Scientist: The target is a DUF427 domain-containing protein from Rhodospirillales: MTDESHRAEISMAGEPYVAKVAGVTVARSDRAMVLEEVYGEKSYPPVIYFPREDVAAESLQPTDHHSHCPIKGDASYFTVKADGEALENAAWTYPQPLPQAAAVKGYVAFYPDKVIVERA

The starting nanobody, numbered sequentially, is: QVQLQESGGGTVQPGGSLKLSCSAAPEPMAFVKVVGWFRQAPGQEREFVAGIVMKDGSTYYADSVKGRFTISRDNAMNAVYLQMNSVKAEDTAVYYCAAMLELSLKFREKDFDYWGQGTQVTVSS

Predicted structure:
Amino acid sequence: MTDESHRAEISMAGEPYVAKVAGVTVARSDRAMVLEEVYGEKSYPPVIYFPREDVAAESLQPTDHHSHCPIKGDASYFTVKADGEALENAAWTYPQPLPQAAAVKGYVAFYPDKVIVERA
Amino acid sequence: QVQLQESGGGTVQPGGSLKLSCSAAPEPMAFVKVVGWFRQAPGQEREFVAGIVMKDGSTYYADSVKGRFTISRDNAMNAVYLQMNSVKAEDTAVYYCAAMLELSLKFREKDFDYWGQGTQVTVSS
């Protein structure tokens, strides 16, 4: 069997996380998940995924941007709004994920260069 | 298959213009420090063309393309472009998008962790 080395591993963060824009909290969760994506012997840094209900609803504005991952599925994006800031396409979600990303279905993640994500 | 995807390749006349794009899923793009373009002509080694540092937008070019090619990014689309102007026959090559997770300004092939499959650019009169 050919070993396909692209995979996603999802686990509970086990501690509280927050996401902030300009000092304003846009998400806080005790139930965040950590997604670690591995490609061959290389891995991306972990990504924190917040349950949708733990993200301030007024901070997320859906956009028309989409992208595709062959193991996670199709991502939809949001502009993140807080404190007069509007960070275009700064958050994403997988509303209909493929099996390896099922545990973060509908969860929201943020680009770390646009939104500060840290332990609470 | 979290690889980068190139698009925009094709045939262009000498002196003409062409725009290449590089994109990926959000997780790869969230962490890359540099996106670059390399090219490989038949029988040649792959060579650096242009690079952009994602955090601050700083750009770097091989001498052979400086003044003719422009690398840029679209923060809203998380995409990187290579605008090729005033193209010459020697620009004919397969163009590869590549990314590095750890910043290096040496732009050696081995410093790049992830690669696209390449897109053909043919300069033909």

Colleague: Every structure and shift in binding here is computed, not measured.

Scientist: The first variant changes the binder's phenylalanine 31 to leucine and leucine 101 to glutamate. Phe31, in CDR1, rests on target Pro45 and Val47; Leu101, in CDR3, on target Tyr44. Is this a better binder?

Colleague: No, it's predicted to be far poorer, with no reliable pose. Losing a ring and putting charge beside a tyrosine could both weaken nonpolar packing.

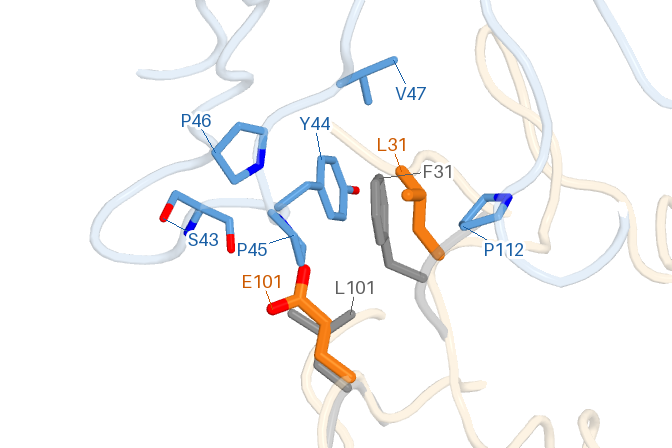
Phe31 to leucine and Leu101 to glutamate, overlaid on the parent pose near target Tyr44, Pro45 and Val47, with old side chains gray, new ones orange and target residues blue. These views use one predicted model apiece and draw its polar contacts as dashes; the text follows the consensus of the predictions, so the two can differ.

Scientist: Take phenylalanine 31 to histidine, with methionine 100 to glycine, a CDR3 position without stable target contact. Gain, loss or neutral?

Colleague: A large predicted loss, and the placement is uncertain. Histidine is more polar than phenylalanine, and glycine may loosen CDR3.

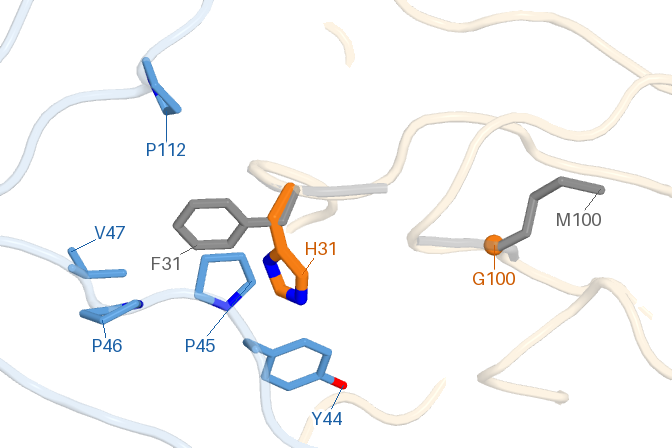
Phe31 to histidine and Met100 to glycine, overlaid near target Pro45 and Val47.

Scientist: Do leucine 101 to valine and aspartate 113 to tryptophan strengthen binding? The binder's Asp113, in CDR3, forms a salt bridge with target Lys42.

Colleague: No, predicted binding gets much weaker, without a settled pose. Tryptophan cannot keep that salt bridge, and valine may fall short of target Tyr44.

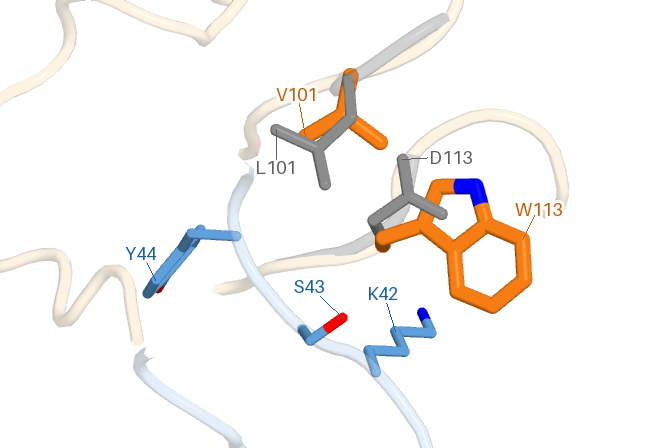
Asp113 to tryptophan and Leu101 to valine, overlaid near target Lys42 and Tyr44.

Scientist: Next come phenylalanine 31 to tyrosine and tyrosine 114 to lysine. Tyr114, in CDR3, lies against target Tyr39 and Tyr44. Is this a poorer binder?

Colleague: Yes, far poorer in the prediction, with no clear docking. Lysine gives up aromatic packing, and the added hydroxyl at 31 may suit its nonpolar surroundings badly.

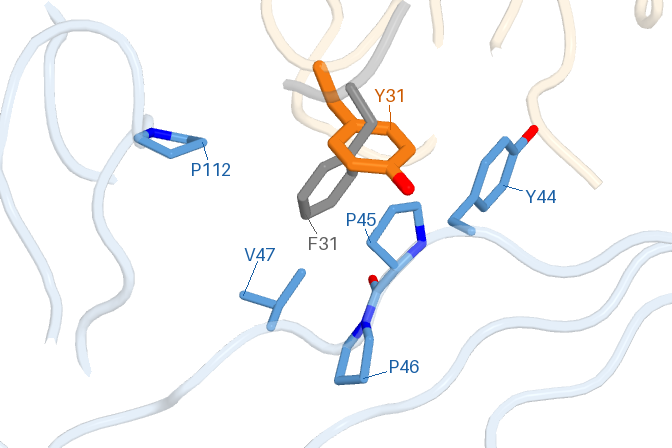
Phe31 to tyrosine, overlaid near target Pro45 and Val47.

Scientist: Pair phenylalanine 31 to tyrosine with alanine 30 to threonine. Ala30, in CDR1, touches target Tyr111. Which binds more tightly, variant or parent sequence?

Colleague: The parent sequence, by a wide computed margin. The variant has no dependable pose; two larger, more polar residues may crowd this spot.

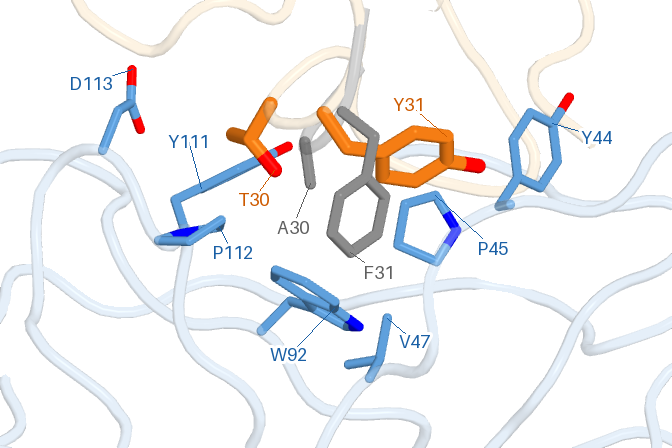
Phe31 to tyrosine and Ala30 to threonine, overlaid near target Pro45 and Tyr111.

Scientist: What is the net effect of glutamate 27 to isoleucine with phenylalanine 31 to tyrosine? Glu27, in CDR1, pairs with target Lys72, hydrogen-bonds to Tyr49 and Tyr94, and touches Trp92, but sits near the like-charged Glu37.

Colleague: A large predicted loss, with no trustworthy pose. Isoleucine forfeits those polar bonds, though Tyr31 could equally be responsible.

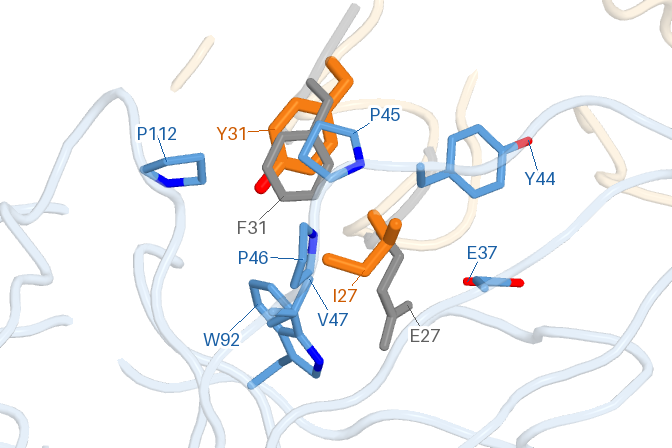
Glu27 to isoleucine and Phe31 to tyrosine, near target Glu37, Val47 and Trp92.

Scientist: Do proline 26 to isoleucine and proline 28 to methionine make a better binder? In CDR1, Pro26 nestles against target Ala75, Tyr77, Trp92 and Tyr111, while Pro28 meets Tyr44.

Colleague: No, a much poorer one is predicted, and its position is unresolved. Proline stiffens the backbone and sits well against aromatic rings, so removing two may cost both shape and packing.

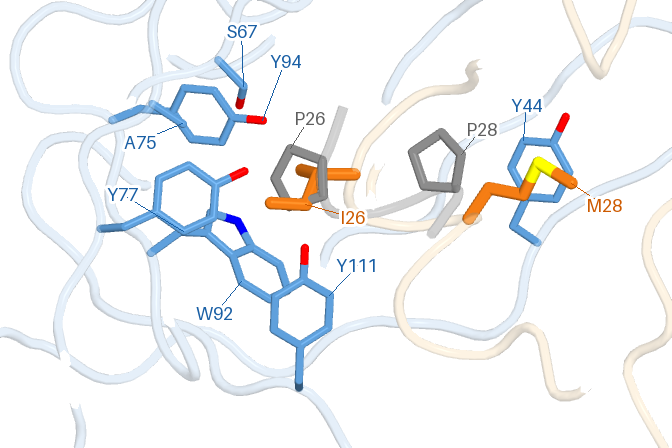
Pro26 to isoleucine and Pro28 to methionine, near target Tyr44, Tyr77 and Trp92.

Scientist: How would you label proline 26 to serine with alanine 30 to methionine, both bordering target Tyr111?

Colleague: As a large modelled loss, lacking a firm pose. Serine offers that aromatic cluster little surface, and methionine may be too long.

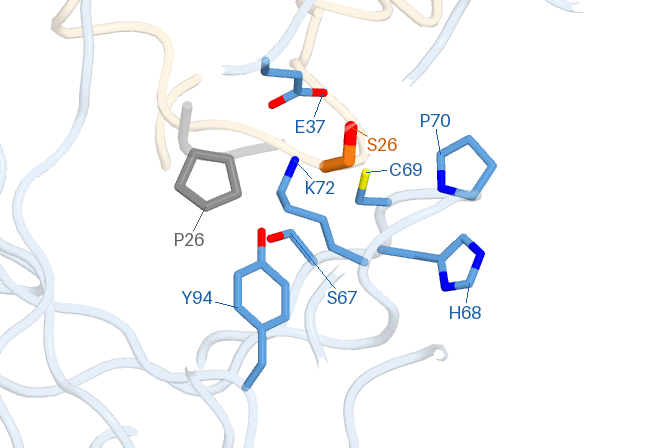
Pro26 to serine, overlaid near target Cys69 and Lys72.

Scientist: Does glutamate 27 to aspartate, shortening the partner of target Lys72, strengthen binding alongside phenylalanine 31 to tyrosine?

Colleague: No, predicted binding gets weaker, though less drastically, and the pose is uncertain. Keeping the charge may preserve some attraction, but Tyr31 has now accompanied losses with four different partner changes.

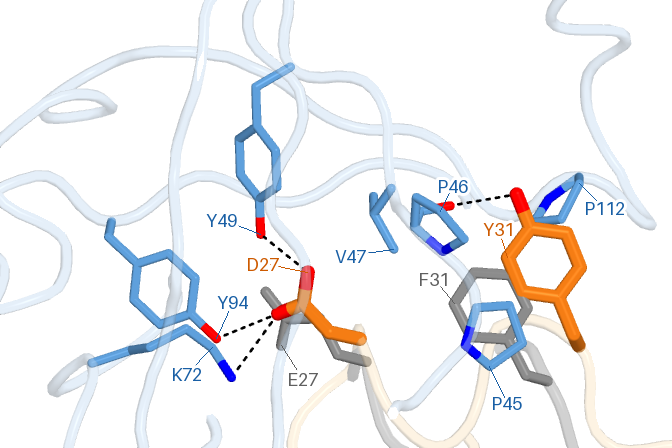
Glu27 to aspartate and Phe31 to tyrosine, near target Pro45, Lys72 and Tyr94.

Scientist: Now glutamate 27 to proline, removing that polar network, and tyrosine 114 to tryptophan, beside target Tyr39 and Tyr44. Is it a poorer binder?

Colleague: No, it's predicted to be far better, and becomes the parent sequence. Pro27 packs against target Tyr44, Val47 and Trp92, and Trp114 against Tyr44. The binder's Pro26 gains a backbone hydrogen bond to target Lys72, Ala30 moves from target Tyr111 to Pro112 and Asp113, and Gln3 leaves target Tyr39.

Proline may brace CDR1 while removing repulsion from target Glu37. Isoleucine also removed that charge, but came with Tyr31. Tryptophan's broader ring could contribute too, so neither change gets sole credit.

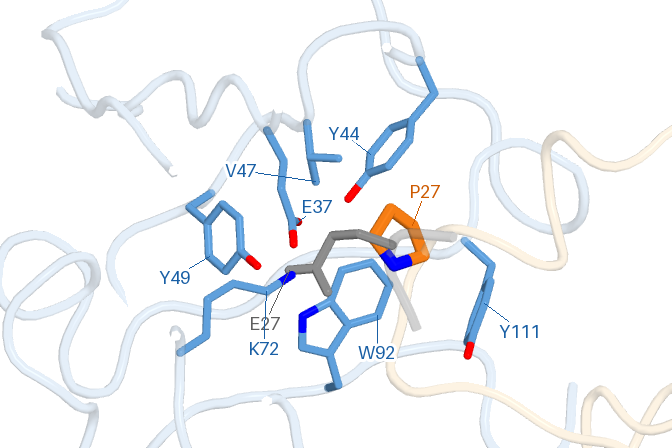
Glu27 to proline, near target Glu37, Tyr44, Val47 and Trp92.

Scientist: Compare proline 26 to valine plus proline 27 to phenylalanine with this parent sequence, where both prolines touch target Trp92. Which binds more tightly?

Colleague: The parent sequence is strongly favored in the prediction; the variant finds no convincing pose. Hydrophobicity alone seems insufficient, perhaps because the loop needs proline's shape.

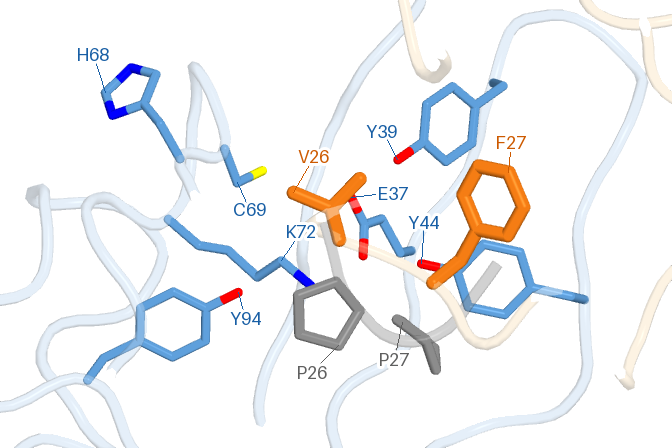
Pro26 to valine and Pro27 to phenylalanine, overlaid near target Tyr44 and Lys72.

Scientist: What is the net effect of proline 26 to arginine, proline 27 to arginine and phenylalanine 31 to leucine? Phe31 now contacts target Tyr44, Pro45 and Pro112.

Colleague: A large computed loss, with the docking undetermined. Long, charged side chains probably fit poorly among the target's rings, and Phe31's packing changes too.

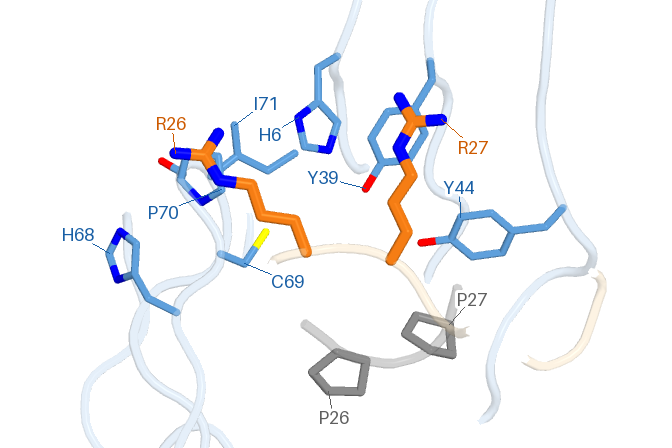
Pro26 and Pro27 to arginine, overlaid near target Tyr39, Tyr44 and Cys69.

Scientist: Do proline 28 to leucine, serine 58 to threonine and leucine 101 to phenylalanine give a better binder? Pro28 touches target Tyr44; Ser58, in CDR2, and now Leu101 make no lasting contact.

Colleague: Yes, it's predicted to be better, and all three carry forward. Leu28 still meets target Tyr44, Phe101 reaches Pro45, and Thr58 stays clear. The binder's framework Gln3 regains target Tyr39 and hydrogen-bonds to His6 and Tyr44. Phenylalanine may supply nonpolar reach that valine and glutamate lacked, though no change is isolated.

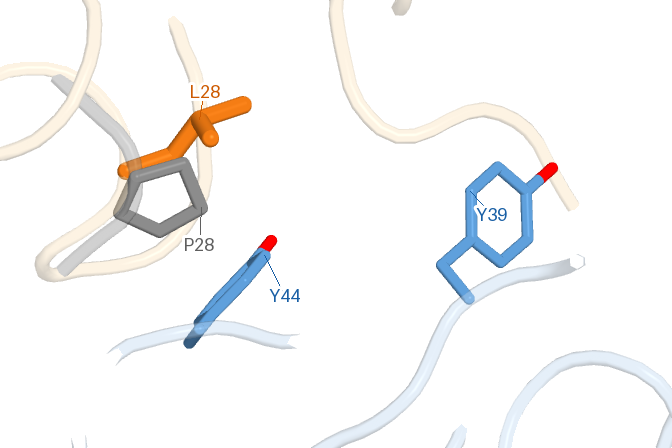
Pro28 to leucine, near target Tyr39 and Tyr44.

Scientist: Methionine 100 to lysine and serine 104 to asparagine alter CDR3 residues with no consistent target contact. Gain, loss or neutral?

Colleague: A predicted gain, giving a new parent sequence. Neither new residue holds onto the target, so their contacts don't explain it. Elsewhere, Phe101 gains target Tyr44, and the binder's Gln3 and Asp113 backbone hydrogen-bond to target Lys42. Gln3 loses its bonds to target His6 and Tyr44, and Pro27 a contact with target Tyr111.

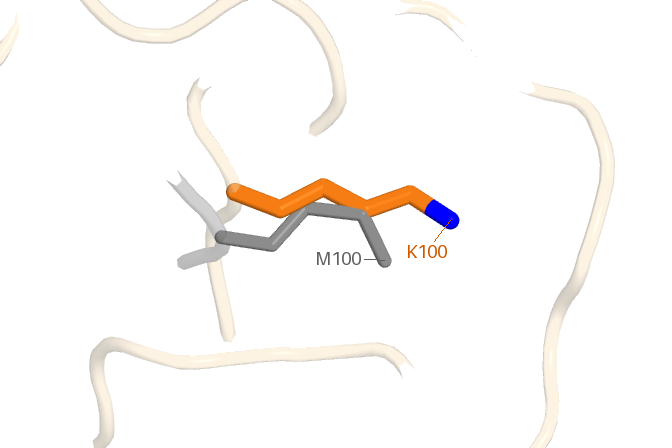
Met100 to lysine, with no target residue close enough to draw.

Scientist: Do alanine 30 to proline and aspartate 113 to serine strengthen binding? Ala30 touches the target's Pro112 and Asp113, while the binder's own Asp113 holds target Lys42 through a backbone bond.

Colleague: No, modelled binding gets much weaker, with no secure pose. Proline may distort CDR1 here. Serine could keep a backbone bond, but loses any charge attraction to the lysine.

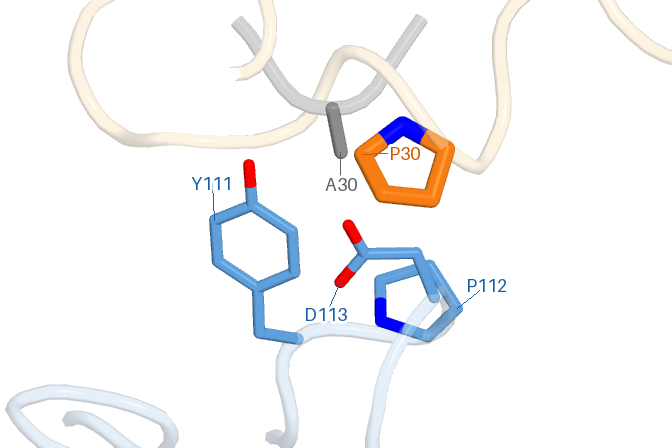
Ala30 to proline, near target Tyr111, Pro112 and Asp113.

Scientist: Consider proline 26 to tryptophan, against target Tyr77, Trp92 and Tyr111, with aspartate 113 to tyrosine, beside target Lys42. Is that a poorer binder?

Colleague: Yes, far poorer by prediction, with no credible placement. Tryptophan probably overfills proline's space, and tyrosine removes the negative charge.

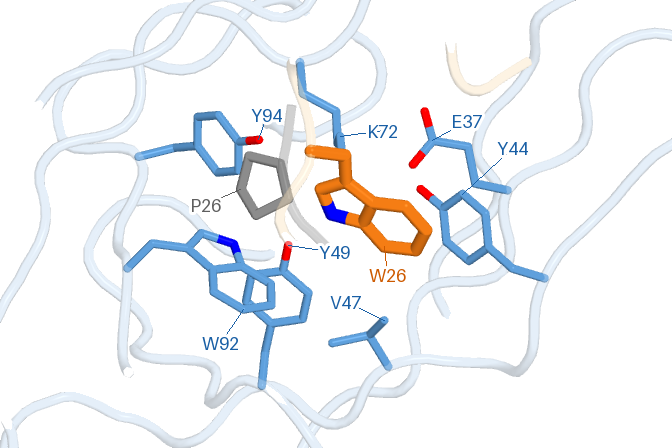
Pro26 to tryptophan, overlaid near target Tyr44, Lys72 and Trp92.

Scientist: Which design comes out best overall?

Colleague: The one carrying Pro27, Leu28, Thr58, Lys100, Phe101, Asn104 and Trp114. It has a confidently modelled interface and is predicted to bind far better than the start: QVQLQESGGGTVQPGGSLKLSCSAAPPLMAFVKVVGWFRQAPGQEREFVAGIVMKDGTTYYADSVKGRFTISRDNAMNAVYLQMNSVKAEDTAVYYCAAKFELNLKFREKDFDWWGQGTQVTVSS

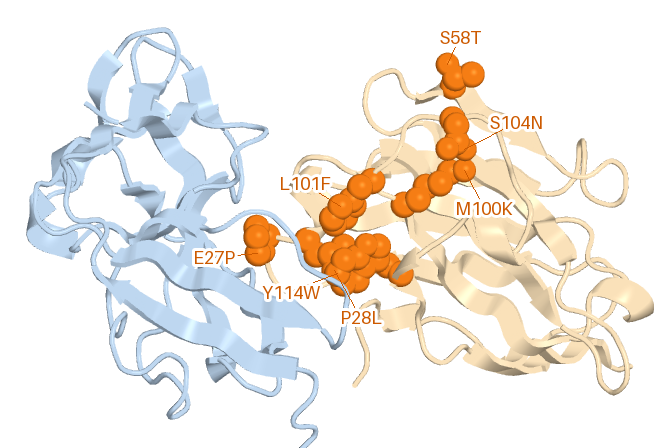
The final complex, with the target pale blue, the binder pale orange and changed side chains as orange spheres.

Scientist: What does this target want from a binder?

Colleague: The predictions favor compact, rigid prolines at binder positions 26 and 27, against the target's strand residues Val47, Tyr77 and Trp92, with a backbone bond to Lys72. They favor a small alanine at 30 and phenylalanines at 31 and 101 around the target's Tyr44 loop. Trp114 covers target Tyr39, Lys42 and Ser43, with the binder's Asp113 also beside Lys42. The framework contributes throughout: Asn75, Ala76 and Asn78 hydrogen-bond to target Lys114, Asn89 and Tyr111 respectively.

They argue against replacing the binder's Pro26, Ala30, Phe31 or Asp113, and against placing charge on the aromatic patches. Since every variant combines changes, these preferences remain inferences.